The site on bacterial 3-hydroxyacyl-ACP dehydratase poses a mixed chemical problem. A strand offers backbone hydrogen-bonding groups amid aromatic and aliphatic side chains, while nearby helices and loops mingle greasy and charged residues. A binder has to cover the nonpolar surface without leaving polar groups buried and unpaired.

Target sequence: MDIEKLIPHRDRMKLIDEVLDINADKVTTSARVSDKWPLYQEGFVDPIVLIEIVAQTAAAHIRWKKGVDKGGGGGWLVGIKSADFFLDRIPLYTELITSVIPLSSAENYNVIEGTVMAGKDILGRVRIQVFRSEY

Starting 65-residue binder: DPFRVKFPAALFGEAALKVLKKHGFTPEGPFLVKDFSDKEEYRAVYAELLEAMAEEAERKRKERQ

The two are predicted to dock like this:
């Protein structure tokens, strides 16, 4: 499924390149670090960008569950419960695989956990809260 | 629909904290919190926050060279 059908982000703010797998319990995406990304500096991006990658992946998952034909957004980042980063910087062109699973939901809030990997290495793990739009 | 934004204060350096306080975030334990009723207002604040974080990250990298 085309990621641009699931999230409104475009150009340098669209960090996700492809949805690799998606079902009710999990979504997995791929992204290649680009010199056009926010937080890019001199061959590297700051690992805090992984929070935004997880947020965009989660928003795609929520939009997919809601149905792409129903309109409205898939949600936006409103809380960070925890964020663990295992490196100081991420090189340009690194291929990132992000997996997001839902942990809980109440009303318009969804708590999710995202894990971002490069090859076999975990680069970051975050738990965030996404607020979904209703209409 | 109103919503609450809640970020851990420890996540942010000085520039990002200044942006959050400027836009009315207040401390609640280890978090900075603000209620929003306008999604577009929040999107503008979020964009400004990301820009502040990027500028601070570049400054720190230059200090290490």
């Amino acid at each position: 499924m085309d990621i641009e059908k699931l999230i409104p982000h475009r150009d340098r703010m669209k960090l996700i390149d492809e949805v690799l797998d998606i079902n009710a319990d999990k979504v997995t995406t791929s992204a290649r670090v680009s010199d056009k990304w926010p937080l890019y500096q001199e061959g590297f991006v700051d690992p805090i960008v992984l929070i935004e990658i997880v947020a965009q992946t989660a928003a795609a998952h929520i939009r997919w569950k809601k149905g792409v034909d129903k309109g409205g957004g898939g949600g936006w980042l409103v809380g960070i419960k925890s964020a663990d980063f295992f490196l100081d910087r991420i090189p340009l062109y690194t291929e990132l695989i992000t997996s997001v699973i839902p942990l809980s939901s109440a009303e318009n809030y969804n708590v999710i956990e995202g894990t971002v990997m490069a090859g076999k290495d975990i680069l970051g793990r975050v738990r965030i809260q996404v607020f979904r739009s209703e209409y | 629909d109103p919503f609450r934004v809640k970020f851990p204060a420890a996540l942010f350096g000085e520039a990002a904290l200044k942006v959050l306080k400027k836009h009315g975030f207040t401390p609640e334990g280890p978090f900075l919190v603000k209620d929003f009723s306008d999604k577009e207002e929040y999107r503008a604040v979020y964009a400004e926050l990301l820009e502040a974080m990027a500028e601070e990250a570049e400054r720190k990298r230059k200090e290490r060279q």

The binder's first strand pairs with target V78 and I80, and its second helix runs from target W76 to E42. All structures, and all judgments of whether binding rises, falls or holds, are computed rather than measured. Each trial modifies the current lead, and its substitutions are kept only where stated.

## Trial 1: D1T+P8F

Modeling suggests that with D1T+P8F the binder loses much of its affinity. Binder D1, in the terminal loop, hydrogen-bonds to target N108 and lies against F131, while binder P8, on the first strand, rests on target I80. The variant has no reliable pose, and the lost carboxylate and added bulk cannot be assessed separately.

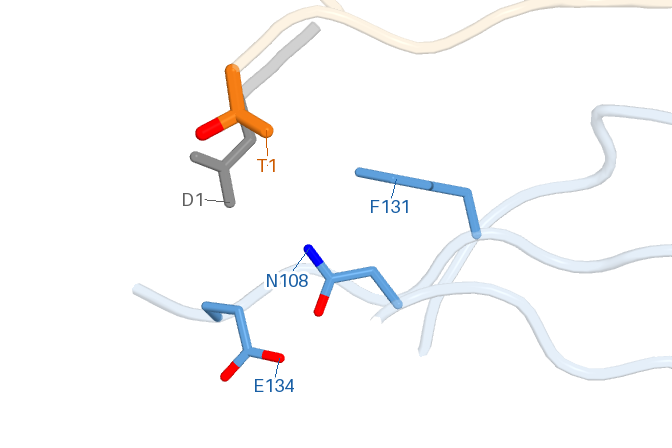
D1T overlaid on the earlier pose near target N108, F131 and E134, with the old side chain gray, the new one orange and target residues blue. The close-ups each come from a single predicted structure, whose polar contacts are dashed; the discussion ignores those that don't recur across predictions.

## Trial 2: A54L+Q65K

The computed verdict on A54L+Q65K is sharply reduced binding. Binder A54, on the second helix, touches target L39, and the terminal Q65 hydrogen-bonds to target E42. Lysine should suit a glutamate, so crowding by leucine is a plausible cause, though no dependable structure emerges to check it.

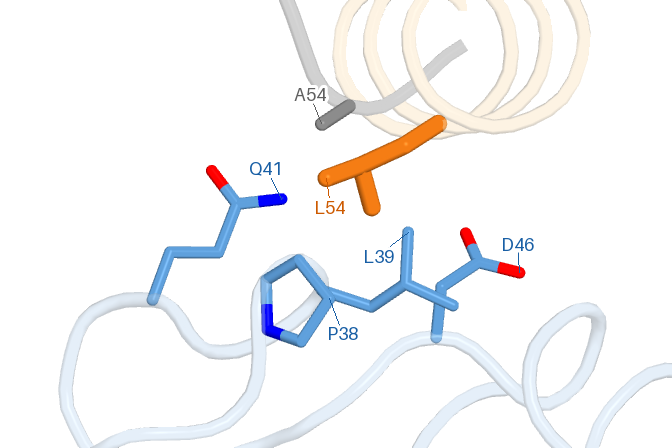
A54L near target P38, L39, Q41 and D46.

## Trial 3: D1I+M53D

D1I+M53D in the binder is predicted to weaken binding greatly, leaving the pose uncertain. Isoleucine cannot reproduce D1's hydrogen bond to target N108, and aspartate puts a charge where helix residue M53 meets the nonpolar target I48. Either could be responsible.

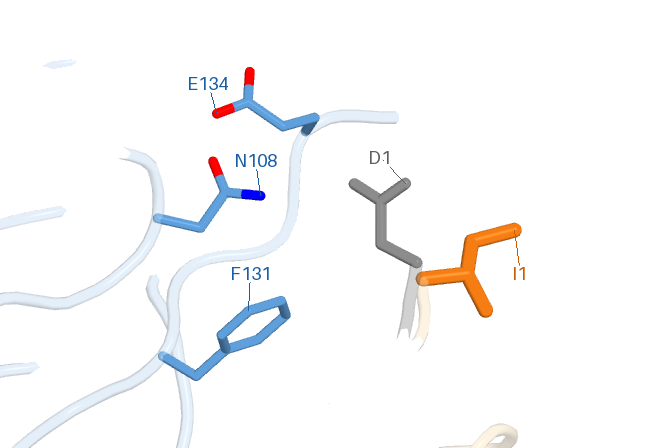
D1I overlaid on the earlier pose near target N108, F131 and E134.

## Trial 4: K6R+L50W

With K6R+L50W, the modeled binder gains affinity. Strand position 6 keeps its backbone hydrogen bonds to target V78 and I80. On the helix, L50 only grazes target M13 and L39, whereas W50 settles against L39, I48, V49 and E52. The broad indole probably fills underused space, although neither substitution is tested alone. Both enter the current lead.

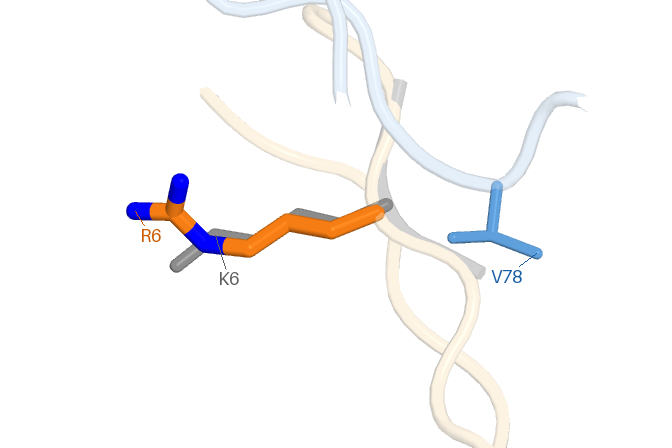
K6R beside target V78.

## Trial 5: F7L

For F7L, the predicted verdict is much weaker binding. Binder F7 lies over target G79 and I80, but leucine reaches only I80, and binder Y46 also loses target L77. Glycine leaves an open patch of backbone, which a flat ring probably covers better than a branched chain.

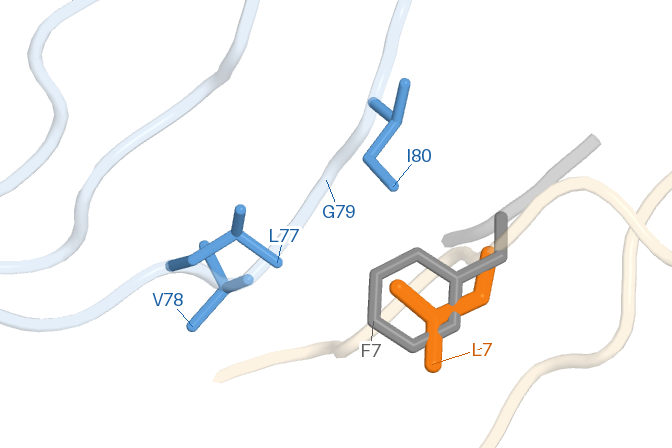
F7L beside target L77, V78, G79 and I80.

## Trial 6: F7P

F7P is expected to weaken binding severely, and no trustworthy pose results. Proline removes the ring that covers target G79 and I80. It also constrains the backbone, which may distort the strand pairing at neighboring binder R6.

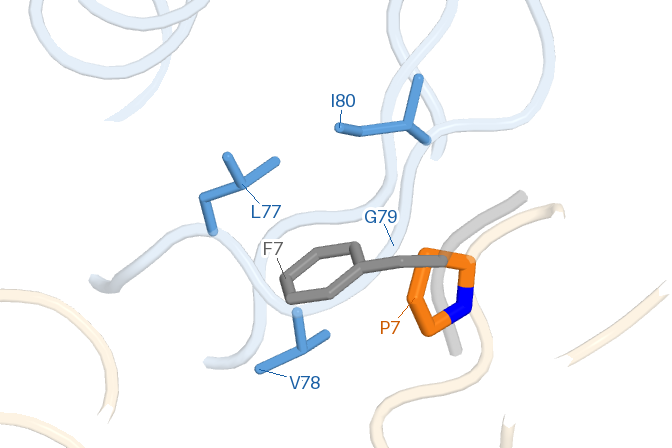
F7P overlaid on the earlier pose beside target L77, V78, G79 and I80.

## Trial 7: P8Y+Y46L

Modeling suggests that P8Y+Y46L costs the binder much of its affinity. Binder Y46, on the helix, hydrogen-bonds to target E52 and leans on L77, and leucine has no hydroxyl for that bond. Tyrosine is also far larger than the proline beside target I80. Without a credible pose, the cause stays unresolved.

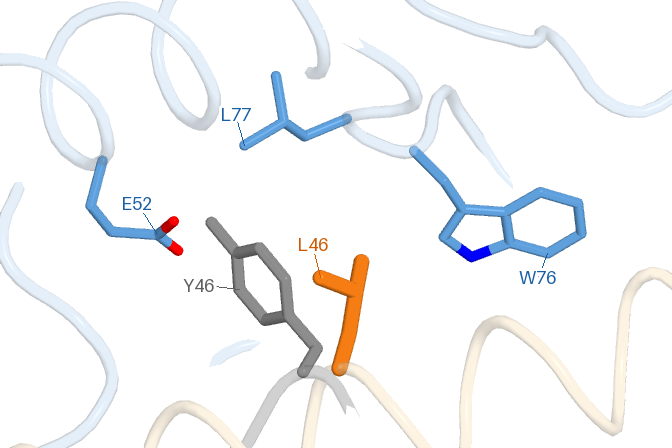
Y46L near target E52, W76 and L77.

## Trial 8: P2W

The computed verdict on P2W is reduced binding. At this loop position, proline and tryptophan both merely brush target F131. Binder L11 gains target I48 and binder R43 gains target W76, but binder F3 and Y42 both leave W76. The larger residue seems to disturb packing while adding little of its own.

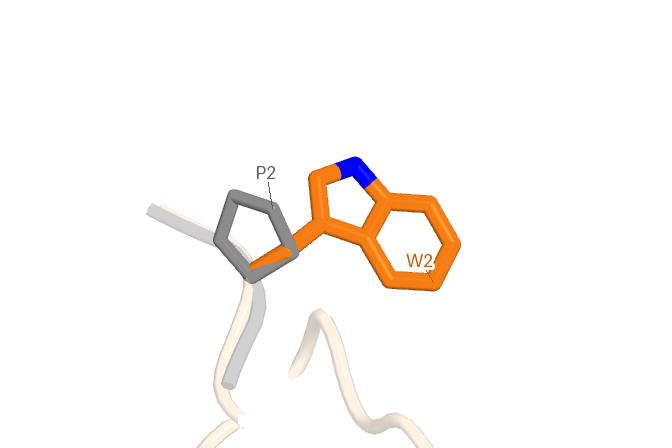
P2W, with no target residue close enough to be drawn.

## Trial 9: R61V

R61V in the binder is predicted to strengthen binding. Late in the helix, R61 only skims target Q41, V45 and D46, while valine sits against Q41 and E42. Binder L11 also gains target I48. A compact side chain may fit this loop better than a long, flexible one. R61V joins the current lead.

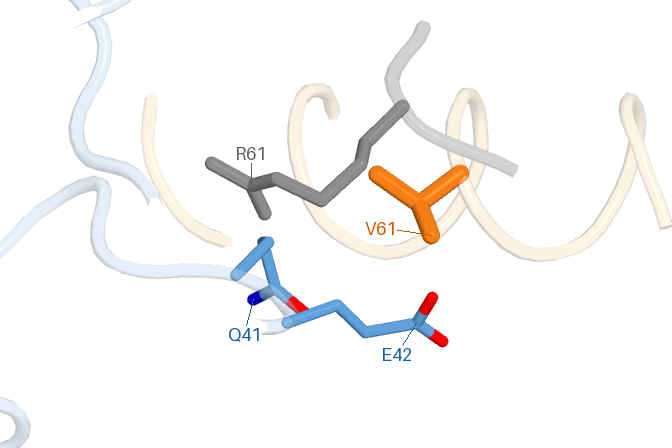
R61V beside target Q41 and E42, with the old binder overlaid on the new pose.

## Trial 10: P8M+L11K

With P8M+L11K, modeled affinity drops steeply and the pose becomes unreliable. Binder L11, in the loop after the strand, nestles against target I48 and I51, an unfavorable setting for lysine's charge. Methionine also replaces the rigid proline at target I80, so neither substitution can be singled out.

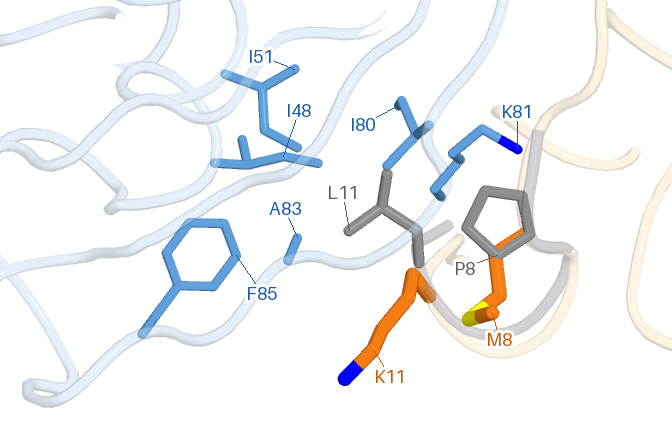
L11K and P8M overlaid on the earlier pose near target I48, I51, I80 and F85.

## Trial 11: R6I

For R6I, the predicted verdict is greatly reduced binding. The backbone hydrogen bonds to target V78 and I80 survive, while binder D1 leaves target F131 and binder L11 picks up target I80. These shifts do not readily explain so large a loss.

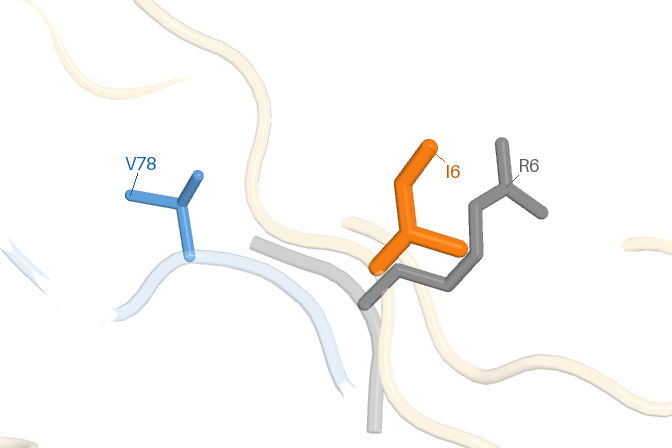
R6I beside target V78.

## Trial 12: F7Y

F7Y is expected to weaken binding substantially. In the current lead, F7 spans target L77, G79 and I80, but tyrosine retains only I80. Binder D1 loses target F131, and binder W50 trades target P38 for I48, which binder L11 releases. Taken with leucine and proline, this suggests a recess closely matched to phenylalanine.

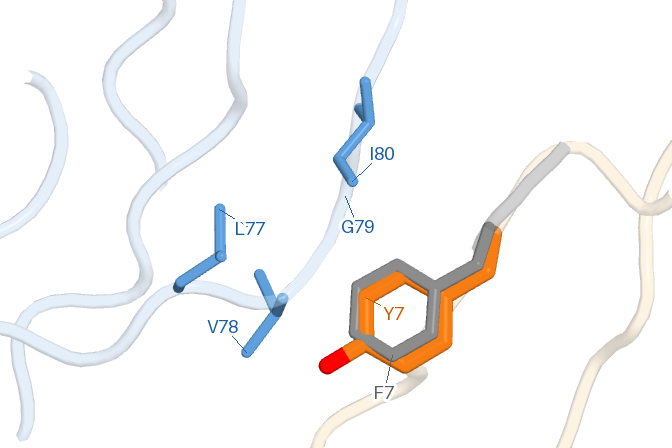
F7Y beside target L77, V78, G79 and I80.

## Trial 13: Q65R

Modeling suggests that with Q65R the binder roughly retains its affinity. The hydrogen bond to target E42 becomes a salt bridge, which may add little at a chain end where water competes for both charges. The current lead keeps Q65.

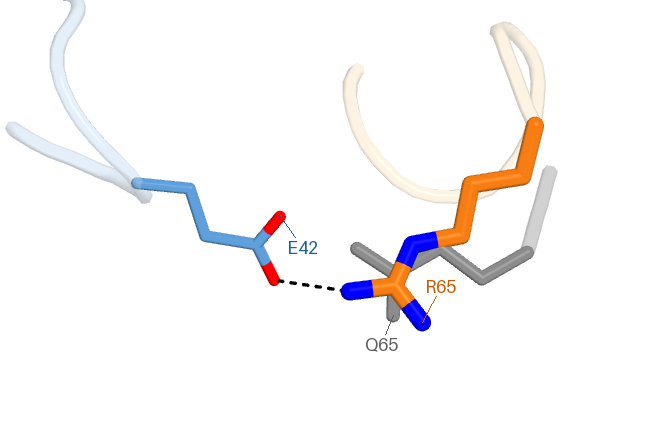
Q65R beside target E42, with the old binder overlaid on the new pose.

## Trial 14: K39V+Q65H

The computed verdict on K39V+Q65H is far weaker binding. Valine still meets target W76 from the helix, and histidine still hydrogen-bonds to target E42. However, binder F3 and Y42 lose W76, and binder D1 loses target F131. New contacts from binder L11, Y42 and R43 to target I80, L77 and W76, respectively, apparently fail to compensate.

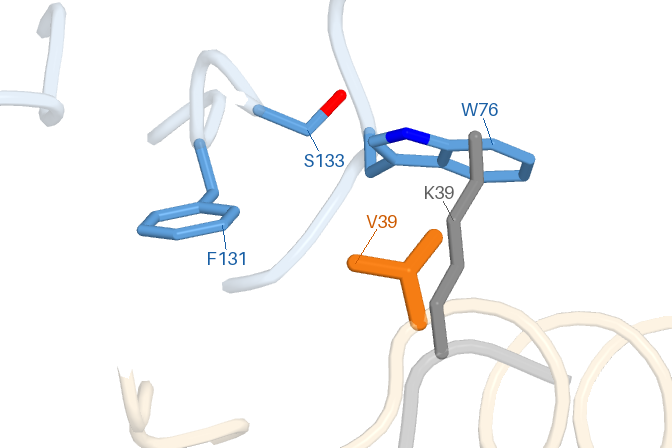
K39V near target W76, F131 and S133.

## Trial 15: P8K+A57N

P8K+A57N is predicted to weaken binding drastically. Lysine brings charge to the proline's place against target I80, and asparagine enlarges a helix residue that scarcely reaches target Q41. No convincing pose is available to tell these effects apart.

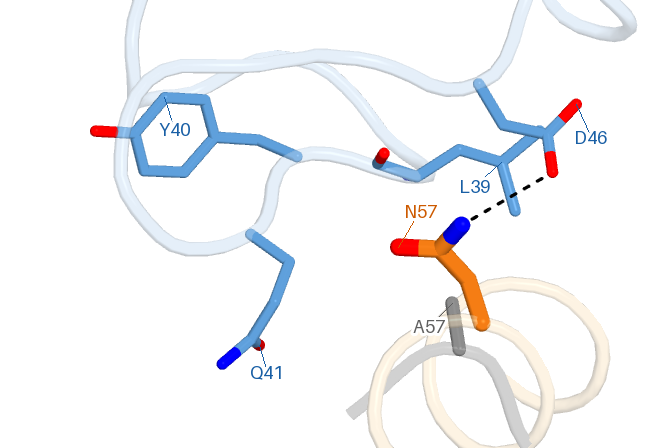
A57N near target L39, Y40, Q41 and D46.

## Trial 16: Y42F

With Y42F, the modeled binder loses a great deal of affinity. Binder Y42 lies against target W76 and hydrogen-bonds to the L77 backbone, whereas phenylalanine makes only glancing contact. Binder F3 loses target W76 and binder F7 loses target L77, though binder L11 gains target I80. The hydroxyl probably anchors the ring and steadies its neighbors.

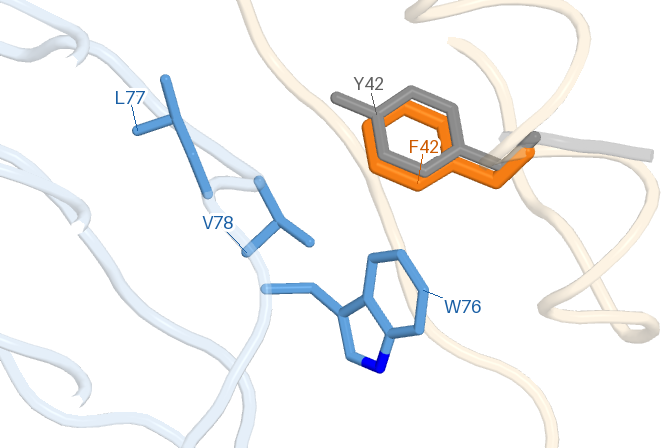
Y42F beside target W76, L77 and V78.

## Trial 17: K39V

For K39V alone, the predicted verdict is strongly reduced binding, so the loss in trial 14 does not require Q65H. Valine again touches target W76, and binder Y42 and R43 again gain target L77 and W76. Binder D1, F3 and W50 lose target F131, W76 and V49, respectively. Lysine's long chain may hold the packing around W76 in place better than short, branched valine.

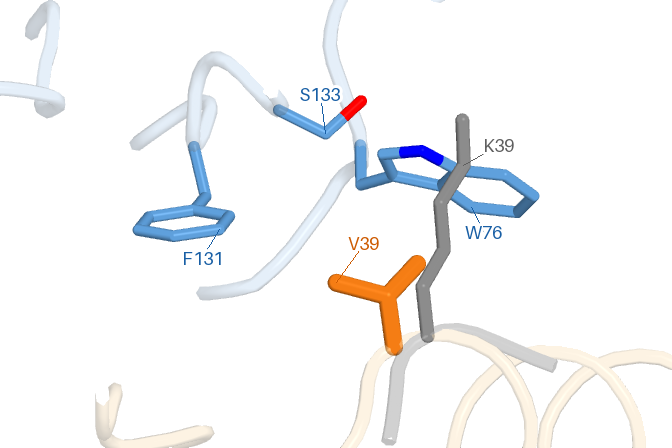
K39V near target W76, F131 and S133.

## Trial 18: A54F

A54F in the binder is expected to weaken binding heavily, with no reliable pose. Alanine lightly touches target R12 and L39, yet that need not mean there is room to grow. Crowding would account for both this result and the leucine variant in trial 2.

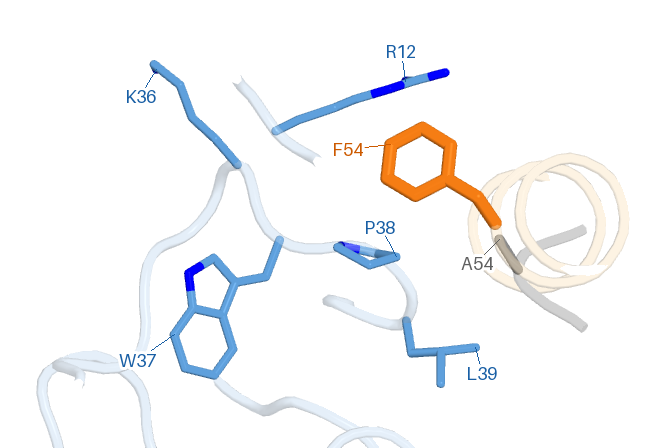
A54F near target R12, K36, W37, P38 and L39.

## What the target wants

The best design carries K6R+L50W+R61V. It is predicted to bind better than the start, with a confidently modeled interface.

Final sequence: DPFRVRFPAALFGEAALKVLKKHGFTPEGPFLVKDFSDKEEYRAVYAELWEAMAEEAERKVKERQ

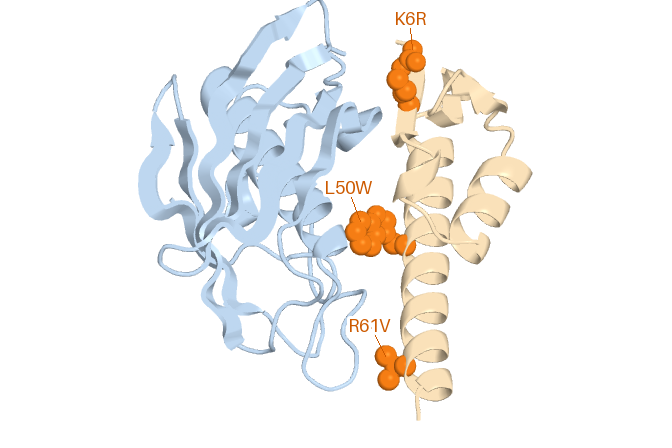
The final complex, with the target pale blue, the binder pale orange and side chains that differ from the start as orange spheres.

The predictions favor a binder strand paired with target V78 and I80, with arginine or lysine at position 6 and phenylalanine at 7 over target G79. Around target W76, they favor the arrangement of binder F3, K39 and Y42, including the tyrosine hydroxyl that reaches the target L77 backbone. Along the helix, they favor a small residue at 54, compact valine at 61 and, on the evidence of a paired substitution, tryptophan at 50 against target P38, L39, V49 and E52. Position 65 accepts glutamine or arginine opposite target E42.

Binder D1 and Y46 supply hydrogen bonds to target N108 and E52, while binder P8 and L11 cover target isoleucines. Keeping them is prudent, although each is replaced only alongside another substitution. The predictions argue against bulk at binder positions 2 and 54, short branched side chains at 6 and 39, and even small changes to the rings at 7 and 42.